Antibody Fv variants against a coral SGNH hydrolase-type esterase domain

The starting design was an Fv modelled against an SGNH hydrolase-type esterase domain-containing protein from Scleractinia, and it sat mainly on the target's loops. All structures and effects on binding came from computational prediction, and none was measured.

Target: MAVRILAFGNSLTEGWCEFGTRFHPYTLKLQNLIESECKTESIDIVNRGVSGETIDEMNARLPEVLDEGGPFDIVIILGGTNDLGMRLDENGEPLFSRLRSLHELALRHSPLSVAVTVPETGYETMDGYTVVREKRLQVNALLKNFVQQCGSKMLVSDLATKLPRESLSDEDRRTLWADHLHFSPAGYDRMGEIIFEDIRHCLSKTLNA

Starting design: VH: EVQLVQSGAEVKKPGASVKVSCKASGYNLIFFFNYWVRQAPGQGLEWIGEIYPLEDYENFNEKFKSRATLTVDTSTSTAYLELSSLRSEDTAVYYCARNYRLDYWGQGTLVTVSS VL: DIQMTQSPSSLSASVGDRVTITCKASQNIDERLAWFQQKPGKAPKGLIYSASIRQSGVPSRFSGSGSGTDFTLTISSLQPEDFATYYCQQRYSEPRTFGQGTKVEIK

Here is the predicted structure of the unmutated complex.
């Protein structure tokens, strides 16, 4: 039997870069790494990233994705970047609530849901947008707490910490980031590596079960 | 709710300029592409260009590059297309749309160029 | 520029019919093809992107397929509201060119 993985999200899952002229999803690298490690097993990674989607749009779309494409052994969810700049007077709790709903739905259809933390944006240091940094940090903290409460049903992949933006040198930033929101192809490959490292132990459990 | 509301119809003479507005609501305009497409009467769709304010990025169909200007006013949440040196073949409905997928469209603005 | 050629230019069909529209690119565009529906006097509406992925809210009777140069939009059981003009668009390179359109008319 093939291990089936759903990668669900927006532009960072679809692999959007170069202003929409190129797509280089992290799932390509993730596929290669899993195949190298799990030589005797078949792996099927289904990418359902849709560039520009908010979490509300993702919540509306996920039921059909799970029904038509499922069952999945692992569901990986990254969303929220497109929401952060909206409703600047709201804190992160409403956004987290909508992210939690995605994971709760995923867990009704899959034994494992992986929460990817929302990465930095280049605009959160700009005048008028520093509240976006606060919102993002709050959402990521709430997400990590929720994953902890769910025990073995969920994992976190802390992409936000492991692939930073503002603390990088200018050269490293240009190598890994294509713009204020999106990775370069090299950045998406690094994202694939990070997610692989964070889930590889659960791949052994899924294959042995 | 995401909405794009465009300015009203325009009648222009050859050689004039037109400025079409596209007011966005329900999202922050700077984080999304604003696309411009036109459709001459009885014809298909033609891409004019796009603007992405967050990255100070714009790109044009070469056909329009010398005559078209795209701008955004973030304080009014409004994008603009200005087309200069109008000709009769510029008579068309002009549409704005949001982001790479063109998922939300304005209602269109008819620009008629006649002498 | 990448040319997009739709076939047929128009067709007549009845409610309940299966309708197939094709779009051919002058060079490889991978899966970077979108489909749009336009009714008279209205703005276009996105149906399909990345050749096969339905936009949110699009009925399941619409499906897309293909990669490379040959693409197909299928309406499995035509409904009265589906009589419209359909356009493909390549999103592989600039300029982002549209096909000439396929008008679906009531028989």
């Amino acid at each position: 039997m093939a291990v089936r993985i759903l990668a669900f999200g927006n532009s960072l899952t679809e692999g959007w870069c170069e202003f929409g002229t190129r797509f280089h999803p992290y799932t390509l690298k993730l596929q290669n790494l899993i195949e190298s490690e799990c030589k005797t097993e078949s792996i099927d990674i289904v990418n359902r990233g849709v560039s520009g989607e908010t979490i509300d749009e993702m919540n509306a779309r996920l039921p059909e994705v799970l029904d038509e494409g499922g069952p999945f052994d692992i569901v990986i969810i990254l969303g929220g970047t497109n929401d952060l700049g909206m409703r600047l007077d709201e804190n992160g709790e409403p956004l987290f609530s909508r992210l939690r709903s995605l994971h709760e739905l995923a867990l009704r259809h899959s034994p494992l849901s992986v929460a990817v933390t929302v990465p930095e944006t280049g605009y959160e240091t700009m005048d008028g947008y520093t509240v976006v940094r606060e919102k993002r940090l709050q959402v990521n903290a709430l997400l990590k707490n929720f994953v902890q409460q769910c025990g073995s049903k969920m994992l976190v992949s802390d992409l936000a910490t492991k692939l930073p933006r503002e603390s990088l040198s200018d050269e490293d930033r240009r190598t890994l980031w294509a713009d204020h929101l999106h990775f370069s192809p090299a950045g998406y490959d690094r994202m694939g590596e990070i997610i692989f490292e964070d889930i590889r132990h659960c791949l052994s459990k899924t294959l042995n079960a | 709710e995401v909405q794009l509301v465009q300015s009203g119809a325009e009648v222009k003479k050859p050689g004039a300029s037109v400025k079409v507005s596209c007011k966005a609501s329900g999202y922050n305009l700077i984080f999304f592409f604003n696309y411009w497409v036109r459709q001459a009467p009885g014809q298909g769709l033609e891409w004019i260009g796009e603007i992405y304010p967050l990255e100070d990025y714009e790109n044009f169909n070469e056909k329009f590059k010398s005559r078209a200007t795209l701008t955004v006013d973030t304080s009014t949440s409004t994008a603009y297309l200005e087309l200069s040196s109008l000709r009769s073949e510029d008579t068309a409905v002009y549409y704005c749309a949001r982001n790479y997928r063109l998922d939300y469209w304005g209602q269109g603005t008819l620009v008629t160029v006649s002498s | 520029d990448i040319q997009m050629t739709q076939s047929p230019s128009s067709l007549s069909a009845s409610v309940g019919d299966r309708v197939t529209i094709t779009c051919k690119a002058s060079q490889n565009i991978d899966e970077r093809l979108a489909w749009f529906q336009q009714k008279p006097g209205k703005a276009p509406k996105g149906l399909i992107y990345s050749a096969s992925i339905r936009q949110s809210g699009v009925p399941s009777r619409f499906s897309g397929s293909g990669s490379g140069t040959d693409f197909t939009l299928t309406i499995s059981s035509l409904q009265p509201e589906d009589f419209a003009t359909y356009y493909c668009q390549q999103r592989y390179s600039e300029p982002r060119t549209f096909g000439q359109g396929t008008k679906v008319e009531i028989k």

Numbering is sequential along each chain. Binder residues are marked VH or VL, and unmarked residues belong to the target.

CDR-H1 lay against G85, Y123 and Y129 and reached W16 and F19. CDR-H2 covered F19, Y123 and D179 to L181, while CDR-H3 met W16, V50 and S51. VL touched E14, T21, F23 and V50, and VL R54 formed a salt bridge with E64. Each trial was compared with the parent, the best design up to that point.

1. VH F31R/Y52M/E55N was predicted to weaken binding greatly. In the parent, VH F31 rested on G85, Y123 and Y129, VH Y52 on F19, and VH E55 hydrogen-bonded to H180. The variant could not be placed reliably, so any cost of exchanging these rings and the carboxylate remained conjecture.

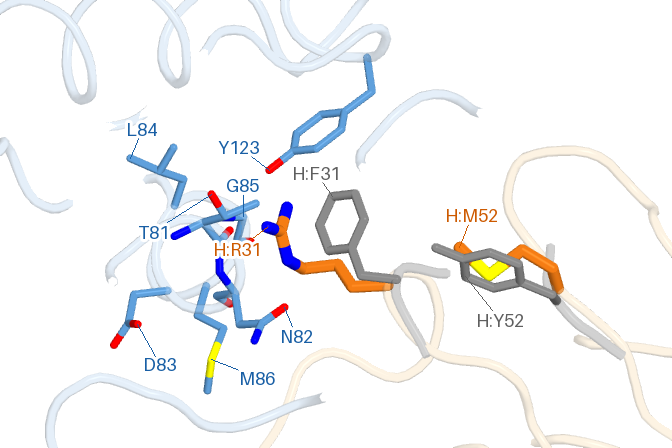
VH F31R/Y52M laid onto the parent's pose near G85, M86 and Y123, with old side chains gray, new ones orange and target residues blue. Here and below, any dashes link polar atoms that lie close in one sampled model; the text follows the consensus of the predictions, so the two can differ.

2. VH Y57R/Y100F/R101Y was far inferior by the score. The original residues had contacted F19, W16 and V50, respectively, and VH R101 had also bonded to the S51 backbone. Again no dependable binding arrangement emerged, leaving the cause open.

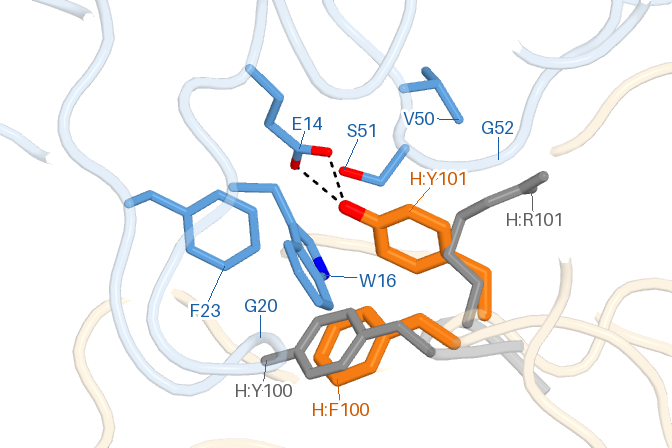
VH Y100F/R101Y near W16, V50 and S51.

3. With VH N99V/Y104R and VL R32I/Y49F, computed binding went down sharply. Both VH sites had been marginal. The VL replacements removed the polar groups that had bonded to the T21 and G49 backbones, and VL I32 and VL F49 instead leaned on T21 and F23. The Fv shifted, and VH N28 and VH F31 left Y129. The lost hydrogen bonds may have helped hold the original orientation.

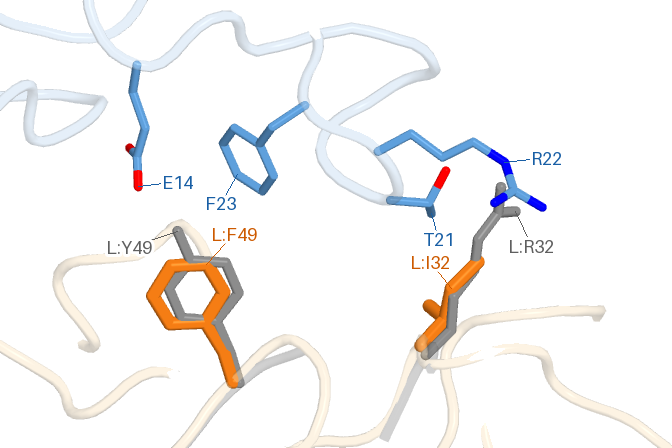
VL R32I/Y49F near E14, T21 and F23, with the parent laid onto the new pose.

4. VH Y27K/Y100I/Y104F underperformed in silico. VH I100 still contacted W16, while the other replacements gave up faint contacts with M86 and E57. Elsewhere VH Y52 gained a hydrogen bond to Y123, but VH N28 lost its bond to Y129, VH R101 its bond to S51, and VH L54 its contact with L181. These indirect losses may have mattered most.

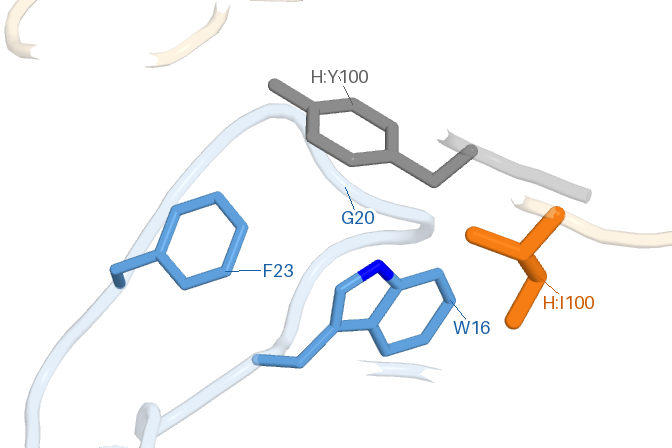
VH Y100I near W16, G20 and F23.

5. VH N28R/Y57S/Y100F with VL R96F was predicted to be strongly deleterious. VH R28 lay against L88 in place of the hydrogen bond to Y129. VH S57 still reached F19, though with much less surface to offer, and VH F100 kept W16 and added S51. VL F96 lost the arginine's slight contact with F19 and T21. The missing bond and the smaller side chain at F19 were plausible causes.

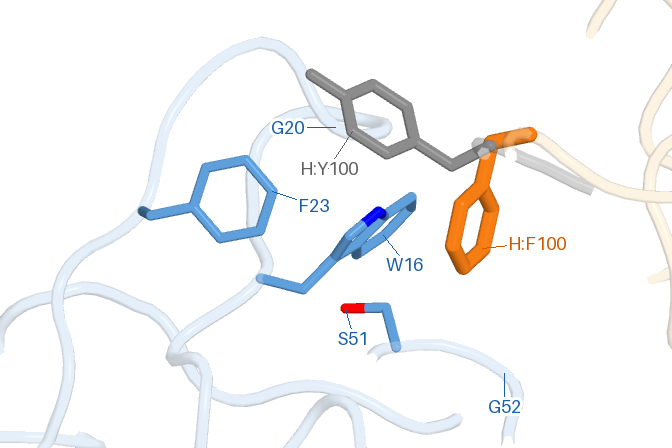
VH Y100F near W16, F23 and S51.

6. Computed binding fell with VH G26T/L54D and VL R96E. VH L54 had nestled against Y123, H180 and L181, whereas VH D54 only grazed the area. A short, charged side chain probably suited this largely nonpolar patch poorly. VH T26 remained marginal at M86, and VL E96 made no lasting contact.

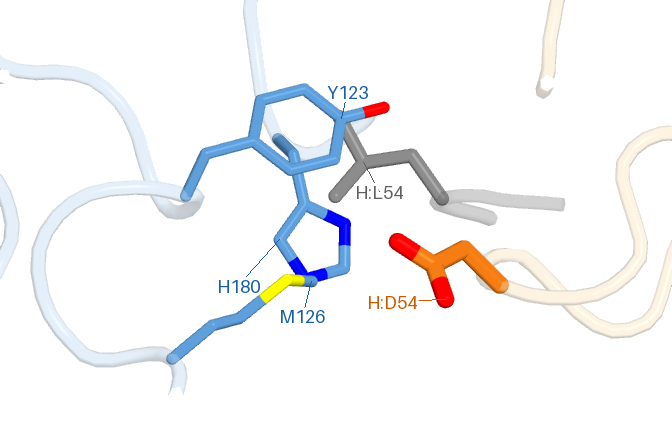
VH L54D near Y123, M126 and H180, with the parent laid onto the new pose.

7. VH F31I/F33A/D103N was predicted to strengthen binding greatly and became the parent. VH D103 had sat close to E57, acid against acid, and the neutral VH N103 hydrogen-bonded to it instead. VH I31 kept only Y123, and VH A33 let go of W16 and F19. Meanwhile VH F32 reached N82, VH Y52 reached W16, and VH L54 reached M126. Relief of repulsion and reseating around smaller side chains could both have contributed, but neither was tested alone.

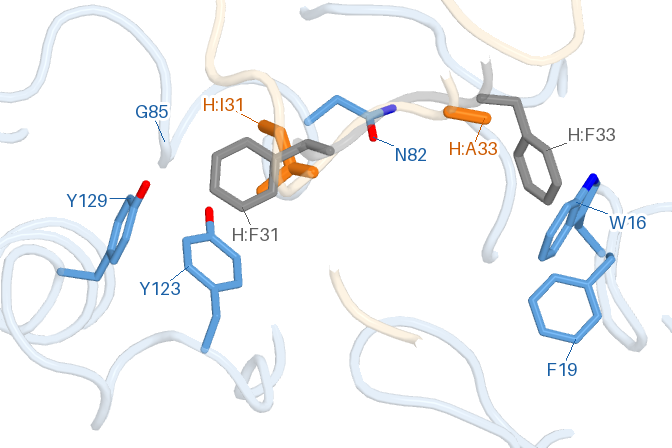
VH F31I/F33A near W16, F19, Y123 and Y129.

8. VH L29I/E55D/Y57V/Y100I underperformed by a wide margin in silico. VH position 29 stayed out of contact, VH D55 preserved the bonds to H180, and VH V57 still touched F19. VH Y100, which in this parent lay on G20 and F23 and bonded to the G20 backbone, gave way to an isoleucine on S51 and G52. VH N103 lost its bond to E57, which may have undone part of the previous gain.

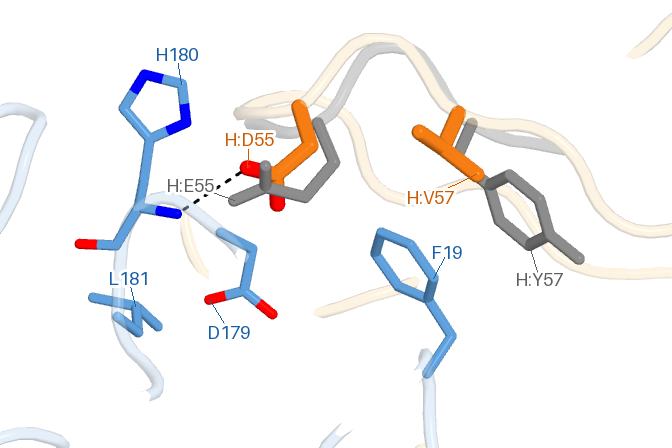
VH E55D/Y57V near F19, D179 and H180.

9. VH N28S/Y52Q with VL R32E/I53L was much inferior by the score. VH S28 touched G85 without bonding to Y129, VH Q52 abandoned W16 and F19, VL E32 scarcely reached F23, and VL L53 left V50. VH R101 also lost its hold on G52 and E53. New contacts from VH I30 and VH I31 apparently could not offset such widespread losses.

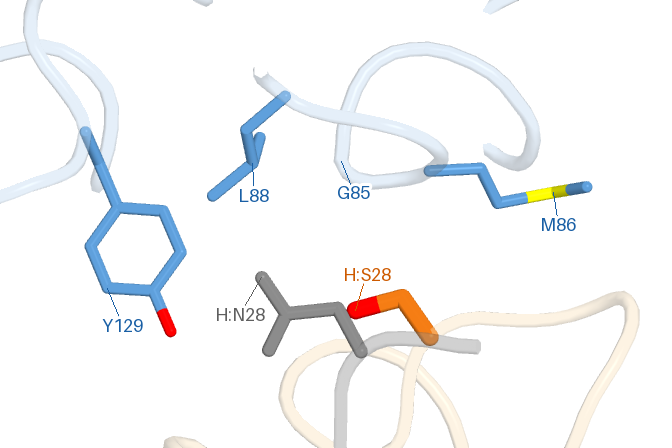
VH N28S near G85, M86 and Y129.

10. VH Y100P with VL S52D/R91F was predicted to be beneficial and was carried forward. VH P100 settled on S51 and G52, giving up the tyrosine's contacts with G20 and F23. VL F91 took over at F23, where the arginine had only brushed nearby G20, and VL position 52 stayed clear of the target. VH Y52 gained a bond to the F19 backbone, while VH R101 lost one to G52. Isoleucine had made a similar move in trial 8 without the same outcome, so proline's rigidity or the new ring at F23 may have mattered.

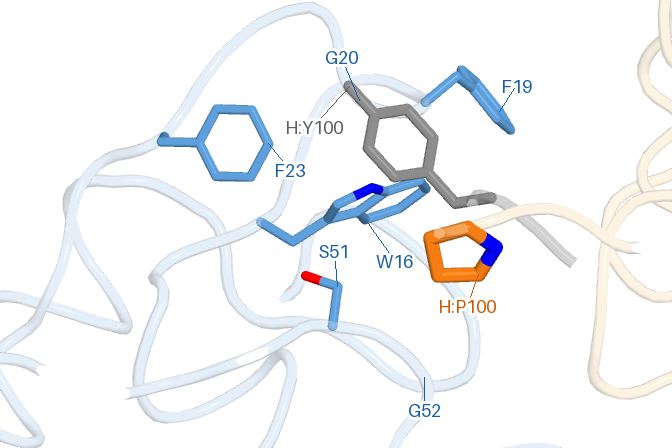
VH Y100P near G20, F23, S51 and G52.

11. VH E55Y/R101H with VL R54N was predicted to weaken binding severely. VH Y55 removed a charge beside D179 and bonded to D179 and H182, but no longer to H180. VH H101 kept V50 while losing the S51 bond and a salt bridge to E57, and VL N54 lost salt bridges to E64 and E68. Although VH R98 and VH Y104 picked up E57, long cationic side chains seemed better suited to this acidic stretch.

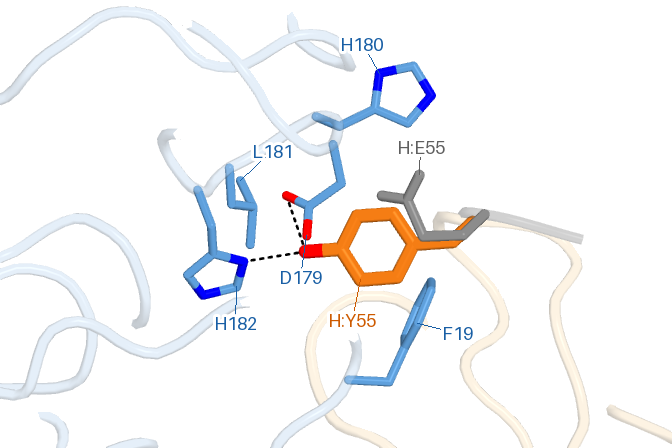
VH E55Y near F19, D179, H180 and H182.

12. VH G26S/Y27A/Y57D was inferior by the score. The VH S26 backbone bonded to R87, VH A27 met M86, and VH R101 regained its bond to G52. However, VH D57 made only glancing contact with F19. Exchanging a ring for a carboxylate beside phenylalanine probably outweighed the gains.

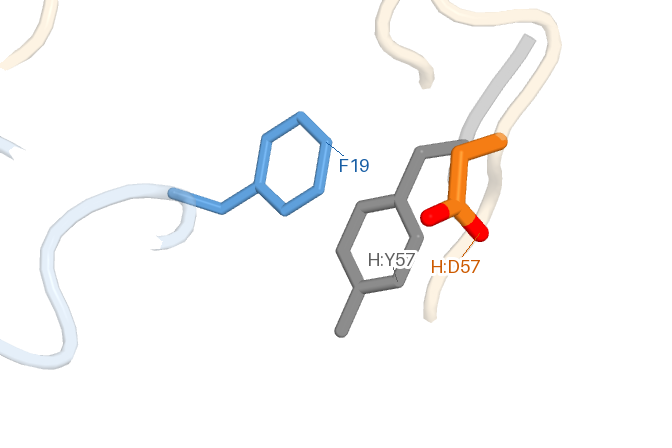
VH Y57D beside F19.

13. Computed binding dropped steeply with VH I30V/Y57I and VL F91L. VH V30 withdrew from Y123 and hardly reached Y129, and VL L91 lost F23. VH I57 retained F19, but VH E55 slipped off it, VH Y52 lost its backbone bond there, and VL Y49 lost a bond to E14. The smaller hydrophobic residues seemed to fill these sites less well.

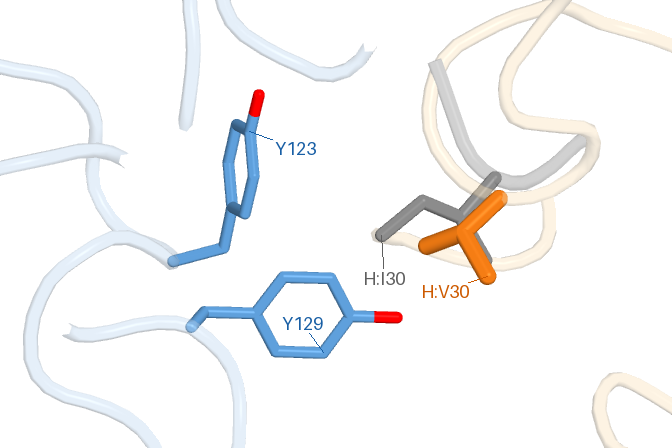
VH I30V near Y123 and Y129.

14. VH E55D/E58T/N99G with VL E94L outperformed the parent in silico and was kept. VH D55 held the bonds to H180 and no longer pressed on D179, though the like charges remained close. VL L94 took the glutamate's place on T21, and VH positions 58 and 99 made no steady contact before or after. New backbone bonds linked VH N59 to F19, VH R101 to G52, and VL R96 to G20. Lower negative charge or loop adjustment may have helped. VH E55D had also appeared in trial 8, so it could not be credited alone.

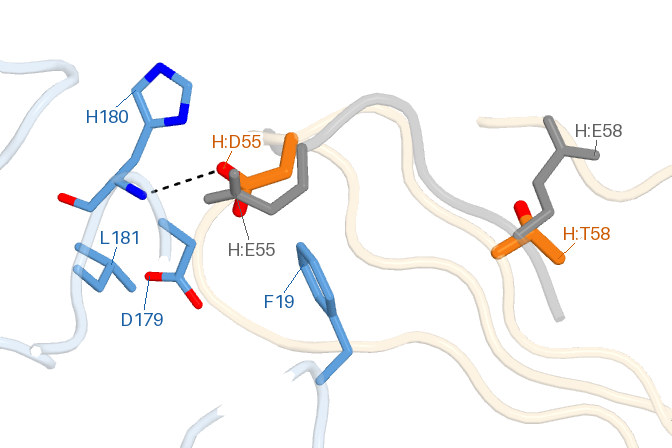
VH E55D/E58T near F19, D179 and H180.

The best design combined the replacements from trials 7, 10 and 14. It was far superior to the start by the score, and its interface was predicted with confidence.

Final design: VH: EVQLVQSGAEVKKPGASVKVSCKASGYNLIIFANYWVRQAPGQGLEWIGEIYPLDDYTNFNEKFKSRATLTVDTSTSTAYLELSSLRSEDTAVYYCARGPRLNYWGQGTLVTVSS VL: DIQMTQSPSSLSASVGDRVTITCKASQNIDERLAWFQQKPGKAPKGLIYSADIRQSGVPSRFSGSGSGTDFTLTISSLQPEDFATYYCQQFYSLPRTFGQGTKVEIK

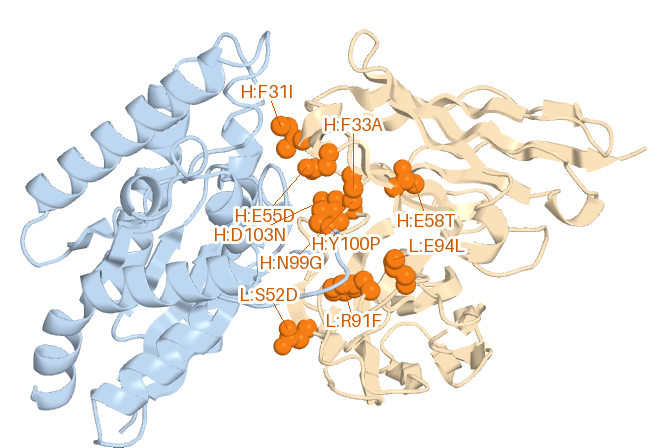
The final complex, with the target pale blue, the binder pale orange and side chains that differ from the start as orange spheres.

Every trial combined replacements, so preferences at single positions are inferences. The predictions favored aromatic side chains against the target's rings: VH Y52 at W16 and F19, VH Y57 at F19, and VL F91 at F23. They favored aliphatic VH L54 at Y123 and L181, and smaller residues than the original rings at VH 31, 33 and 100, with VH F32 and VH P100 covering G52.

The acidic surface was best met by arginines: VH R101 at E57, VL R54 at E64 and E68, and VL R32 at E14. Neutral VH N103 also suited E57. The favored hydrogen bonds joined VH N28 to Y129, VH D55 to H180, VL Y49 to E14, VH R101 to the S51 and G52 backbones, and VH N59 and VL R96 to the backbone around F19 and G20.

The predictions argued against an acid facing E57 or at VH 54, against removing those arginines or VH N28, and against giving up the tyrosines at F19. Every variant that replaced VH Y57 fared worse in silico.